Client: The target is epoxyqueuosine reductase QueH from Atribacterota.

Target sequence: MSKPQLLLHACCGPCAAGVYEELEKEGWEVTFLFYNPNIHPYDEYCRREENFYRYIETTGQRGITPFPYQPMDYFQSISSEINRCNGCYRLRLKKVAEWGKKNSFQYFSTTLTISPYQNQKNIFLVGEQIANNVDMIFLKKNFQPLYRNSRDRSIELNLYRQKYCGCLFSLWEGDKKRIWKFLFGQKPS

Starting minibinder: QSRAEMFREVLQAGYNIFLKELGMDPNVRATPKYDEDDGEHYILYSSPTMTEAQIIAELEELFNKRF

Predicted starting complex, target first:
């Protein structure tokens, strides 16, 4: 009996490392898809993408980055949202699902639910809506119990551990002095 | 597209959305700039109806309310 294939959105290397063992134990053949146009600035994106490949190469897992870095897609997606994170979820999960449908995947999910700071309810709603639209199955997985495993695997594999969700807003909101400096640190005219 | 140009585009979009979320006058524009002499990024604010001093004062008020 062949293992069912799961296309899994990877928000970062540590997240992928944290959830893989549980999904393998459940019988999934996992392919990670790294698509995160929300990560800013570009140097941070490069660091996280490089770290994702480090995880894949070190462990021999399946991982792909089928889309180029286009950060303006993020800003376009959130511009019509009352809650910007819902736009971010929708953008990333839609791309994963559409790619998955084209490439004969039936199931998709996301590592985003490993974080206690993400809105898991909204992620599940968005994932199910997208799955219905493209005729796929979104696996509703609460990965929060694996958060410590993500840290432990990251240390073991010497992976970069990020300091903020990824977007400029999460970077700014996490440091009041940084926001002040970005808003008011003007050069004299 | 260069790295500096991409970073300025990201900053431009980010500041515009952030100003809107703070409740700033929608005609205020934040324009990220790069000074090649010192390698630093900075922001210029402009508006068809407000002076720079008025923009900064409103932005400080909104920032202190939010943060």
């Amino acid at each position: 009996m062949s293992k069912p294939q799961l296309l899994l959105h990877a928000c970062c290397g540590p997240c992928a490392a944290g959830v893989y063992e549980e999904l393998e134990k459940e019988g999934w053949e996992v392919t990670f898809l790294f698509y995160n146009p929300n990560i800013h600035p570009y140097d941070e994106y490069c660091r996280r993408e490089e770290n994702f490949y480090r995880y894949i190469e070190t462990t021999g897992q399946r991982g792909i980055t089928p889309f180029p870095y286009q950060p303006m897609d993020y800003f376009q997606s959130i511009s019509s949202e009352i809650n910007r994170c819902n736009g971010c979820y929708r953008l990333r999960l839609k791309k994963v699902a559409e790619w998955g449908k084209k490439n004969s995947f039936q199931y998709f999910s996301t590592t985003l639910t490993i974080s206690p700071y993400q809105n898991q309810k909204n992620i599940f709603l968005v994932g199910e809506q997208i799955a219905n639209n493209v005729d796929m199955i979104f696996l509703k997985k609460n990965f929060q119990p694996l958060y410590r495993n993500s840290r432990d695997r990251s240390i073991e594999l010497n992976l970069y551990r990020q300091k903020y969700c990824g977007c400029l807003f999460s970077l700014w909101e996490g440091d009041k002095k940084r926001i002040w400096k970005f808003l008011f640190g003007q050069k004299p005219s | 597209q260069s790295r500096a140009e991409m970073f300025r585009e990201v900053l431009q979009a980010g500041y515009n959305i952030f100003l809107k979320e703070l409740g700033m006058d929608p005609n205020v524009r934040a324009t990220p700039k790069y000074d090649e002499d010192d390698g630093e990024h900075y922001i210029l604010y402009s508006s068809p109806t407000m002076t720079e001093a008025q923009i900064i004062a409103e932005l400080e008020e909104l920032f202190n309310k939010r943060f």

Consultant: All structures and binding effects discussed here are predicted, not measured.

Client: The binder's P32, on strand 1, has no steady target contact. Give me a call on P32V: keep, cut, or indifferent?

Consultant: Keep; predicted binding improves, making this the incumbent, our best design so far. V32 also lacks steady contact, though the binder's F7 and I43 gain target L168 and L183, respectively. Valine probably suits a strand better than proline does.

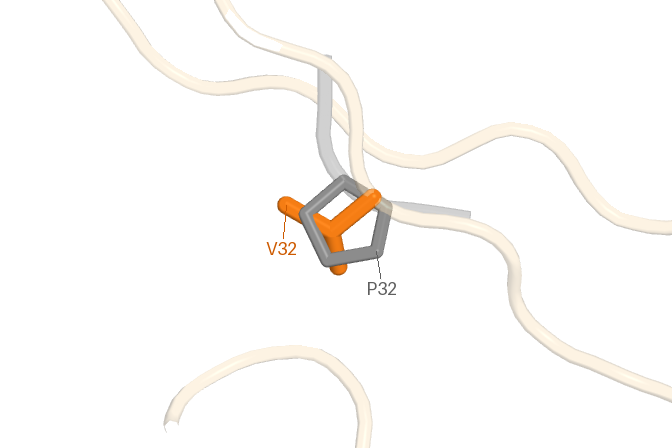
P32V, with no target residue near enough to draw; close-ups show old side chains gray, new ones orange and target residues blue. In every panel, a dashed line is a polar contact in that particular model; the description keeps to bonds found in a majority of the models.

Client: E9, on binder helix 1, grazes target M72. If the incumbent acquires E9I, which way would binding move?

Consultant: Downward, the prediction says, so E9 stays. I9 rests against M72, but binder I43 loses target L183, which may outweigh that gain.

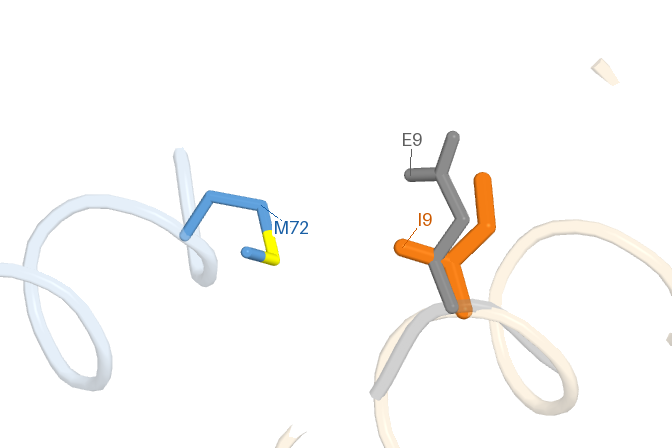
E9I beside target M72.

Client: The binder's loop residue D38 forms a salt bridge with target K187, while L59 on helix 2 meets target L183 and F184. Is D38Q/L59E better, worse, or the same?

Consultant: Far worse in prediction, so both edits are dropped. No reliable binding arrangement emerges. Putting charge against a hydrophobic patch and removing a salt bridge could both hurt; this trial cannot separate them.

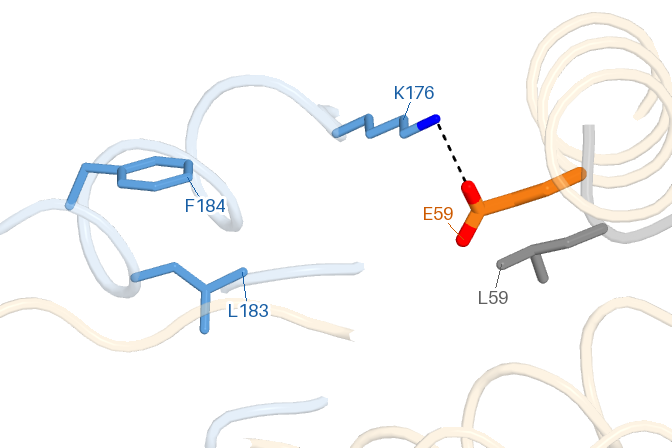
L59E with target K176, L183 and F184.

Client: F63, on binder helix 2, nestles against target I179, W180, L183 and F184. Does F63S weaken binding?

Consultant: Yes, predicted binding weakens, and F63 stays. Serine retains only W180 and F184, and is probably too small and polar for this patch.

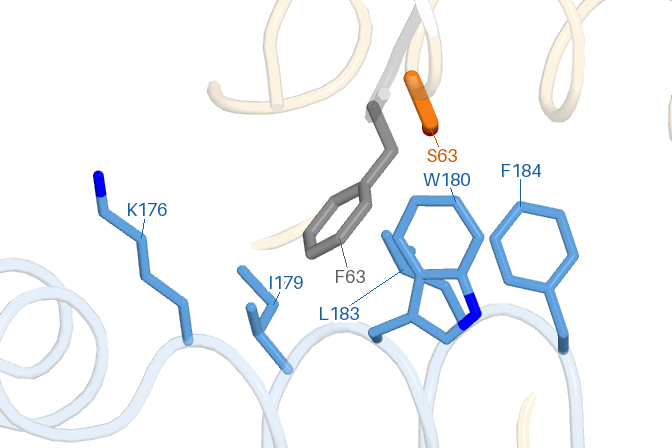
F63S with target K176, I179, W180, L183 and F184.

Client: Y45, on binder strand 2, hydrogen-bonds to the backbone of target L183. Does Y45L strengthen the binder's hold?

Consultant: No, modelled binding gets weaker, so Y45 remains. Leucine only brushes L183, apparently giving up the hydrogen bond without compensation.

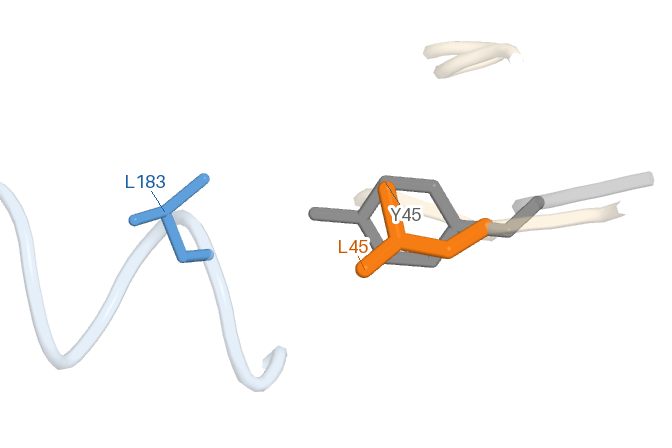
Y45L beside target L183.

Client: E60, on binder helix 2, lies against target W180 and F184. Your call on E60K: keep, cut, or indifferent?

Consultant: Keep; computed binding improves, and K60 joins the incumbent. It touches the same two residues, so contacts alone don't explain the gain. Lysine's positive charge may suit their aromatic rings better.

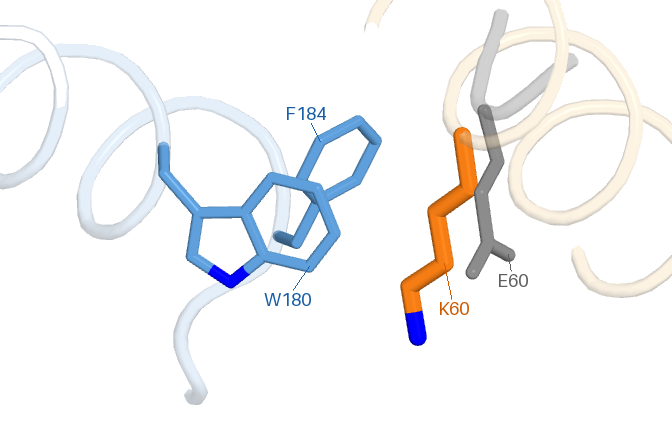
E60K with target W180 and F184.

Client: V10, on binder helix 1, contacts target H40, P71, F75 and L168. Where would V10I move binding?

Consultant: Probably nowhere; the prediction is flat, and V10 stays. Isoleucine trades L168 for target M72, seemingly an even exchange.

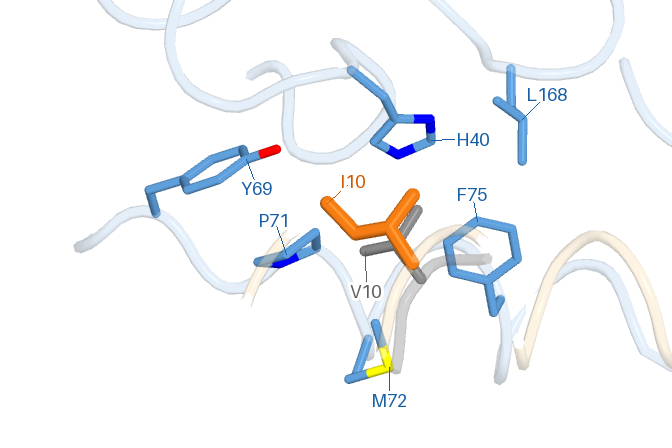
V10I among target H40, Y69, P71, M72, F75 and L168.

Client: N64, on binder helix 2, skims target W180. Is N64I better, worse, or the same as the incumbent?

Consultant: About the same in prediction, so it isn't adopted. Isoleucine also hardly reaches W180, so its hydrophobic surface probably goes unused.

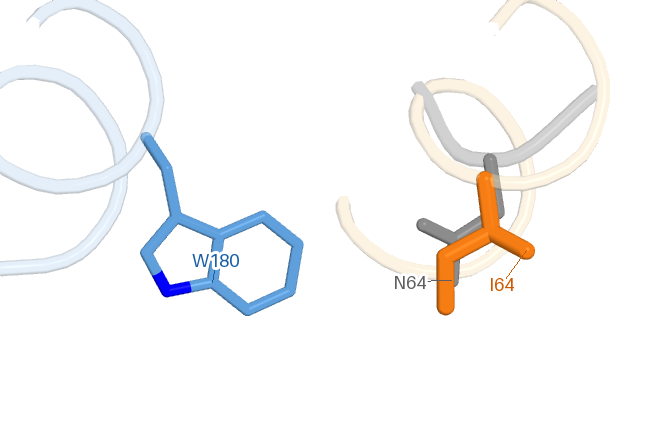
N64I beside target W180.

Client: Back to binder Y45 and its hydrogen bond to target L183. Does Y45S weaken binding?

Consultant: No, predicted binding looks unaffected; the incumbent stands. Serine loses the bond and just grazes target Q186. However, binder L11 and V32 gain target F182, and binder E40 pairs with target K181. These may supply the compensation that leucine lacks.

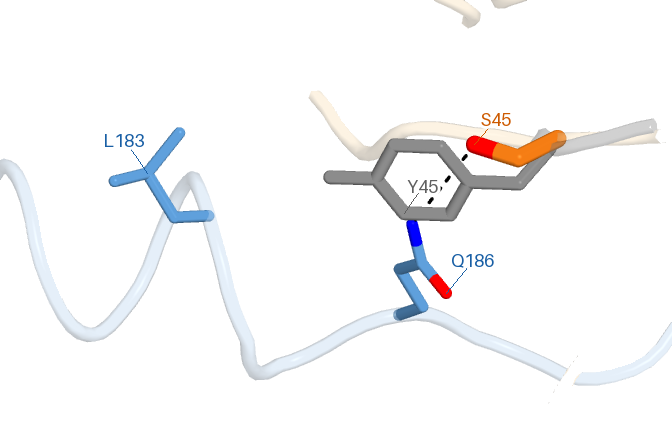
Y45S with target L183 and Q186.

Client: Binder E9 still makes only glancing contact with target M72. Does E9R strengthen the hold?

Consultant: No, computed binding stays roughly level, and E9 remains. Arginine settles against M72, as isoleucine does, suggesting that this contact alone offers little.

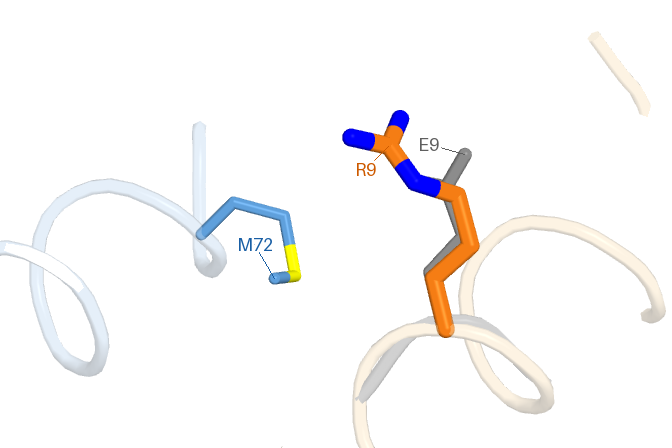
E9R beside target M72.

Client: Binder F63 still covers target I179, W180, L183 and F184. Is F63V a keep, a cut, or indifferent?

Consultant: Indifferent; predicted binding is flat, so F63 stays. Valine retains only I179, but binder helix 1 gains contacts with target F75, F169 and F182. Those gains and valine's hydrophobicity may explain why it is tolerated where serine, in an earlier incumbent, is not.

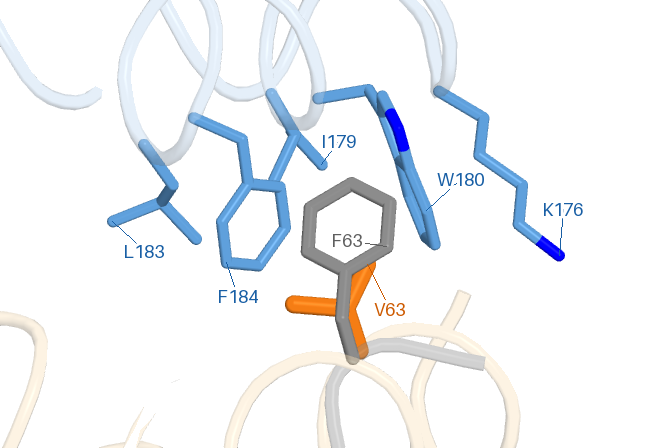
F63V with target K176, I179, W180, L183 and F184.

Client: M6, on binder helix 1, touches target Y42, Y69 and P71. With M6H, which direction would binding go?

Consultant: Downward, by prediction, so M6 stays. Histidine loses target Y42; its rigid, polar ring probably fits less well than flexible methionine.

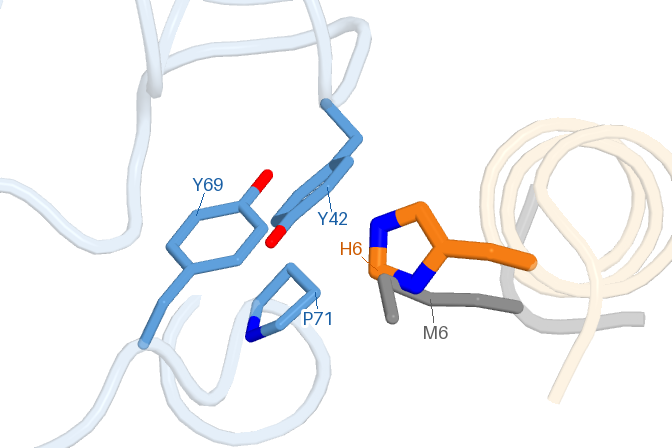
M6H with target Y42, Y69 and P71.

Client: Next along that helix, F7 leans on target P41 and L168. Is F7D better, worse, or the same?

Consultant: Far better in prediction, and D7 enters the incumbent. Aspartate keeps P41, gives up L168 and hydrogen-bonds to the backbone of target Y42. Satisfying that backbone group is likely worth more than the ring's packing.

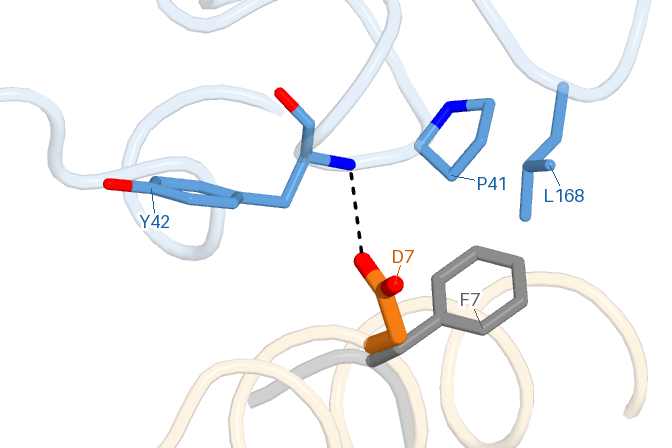
F7D with target P41, Y42 and L168.

Client: I43, on binder strand 2, sits against target F182 and L183. Does I43V weaken binding?

Consultant: No, modelled binding is about unchanged, and I43 stays. The shorter valine merely brushes F182. New hydrogen bonds elsewhere, to target F182 and K176, may offset the lost packing.

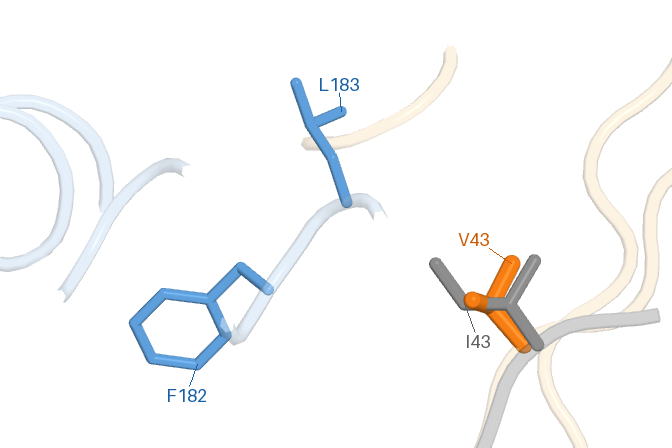
I43V with target F182 and L183.

Client: Y15, on binder helix 1, contacts target W172, I179, F182 and L183; H41, on binder strand 2, also meets F182. Does Y15L/H41F strengthen the hold?

Consultant: Yes, predicted binding strengthens greatly, and both edits carry forward. L15 keeps only F182, F41 scarcely touches it, and binder L11 now packs against it. The sparser contacts don't explain the gain. The binder's own core may pack better, but neither edit can be credited alone.

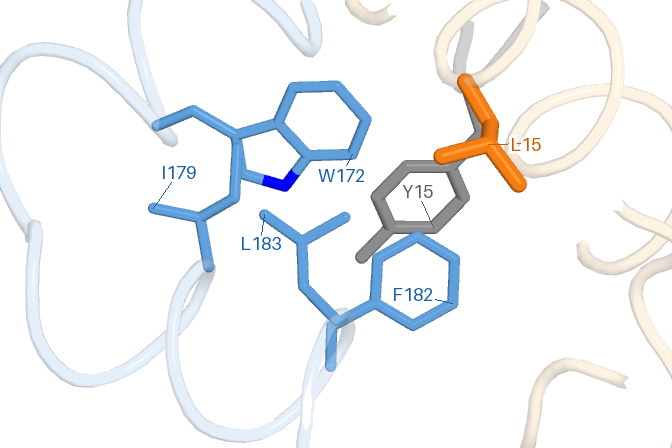
Y15L with target W172, I179, F182 and L183.

Client: Which design comes out best overall?

Consultant: The one carrying F7D/Y15L/P32V/H41F/E60K. It is predicted to bind far better than the start, with a confidently modelled interface.

Final sequence: QSRAEMDREVLQAGLNIFLKELGMDPNVRATVKYDEDDGEFYILYSSPTMTEAQIIAELKELFNKRF

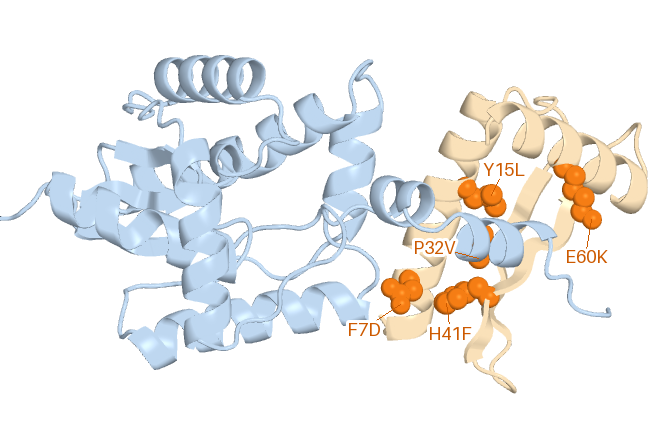
The final complex, with the target pale blue, the binder pale orange and side chains that differ from the start as orange spheres.

Client: What does this target want from a binder?

Consultant: The predictions favor hydrophobic coverage of two regions. Binder M6, V10, A13 and I17 cover the surface around target Y69, P71 and F75. Binder L11, L15, F18, V32, I43, I56, L59 and F63 cover the helical stretch from target L168 to F184. Lysine is preferred to glutamate at binder position 60, valine to proline at 32, and L15 with F41 as a pair.

Polar contacts complete the modelled interface. Binder D7 and Y45 hydrogen-bond to the target backbone, with aspartate strongly favored over phenylalanine at 7. Salt bridges join binder R3 to target D43, binder E21 to target R84, and binder D35, D38 and E40 to target K187.

The predictions disfavor M6H, E9I, Y45L, F63S and especially D38Q/L59E. Extra hydrophobic bulk at binder positions 10 and 64 brings no expected benefit, so match each side chain to its surroundings instead of simply adding contact.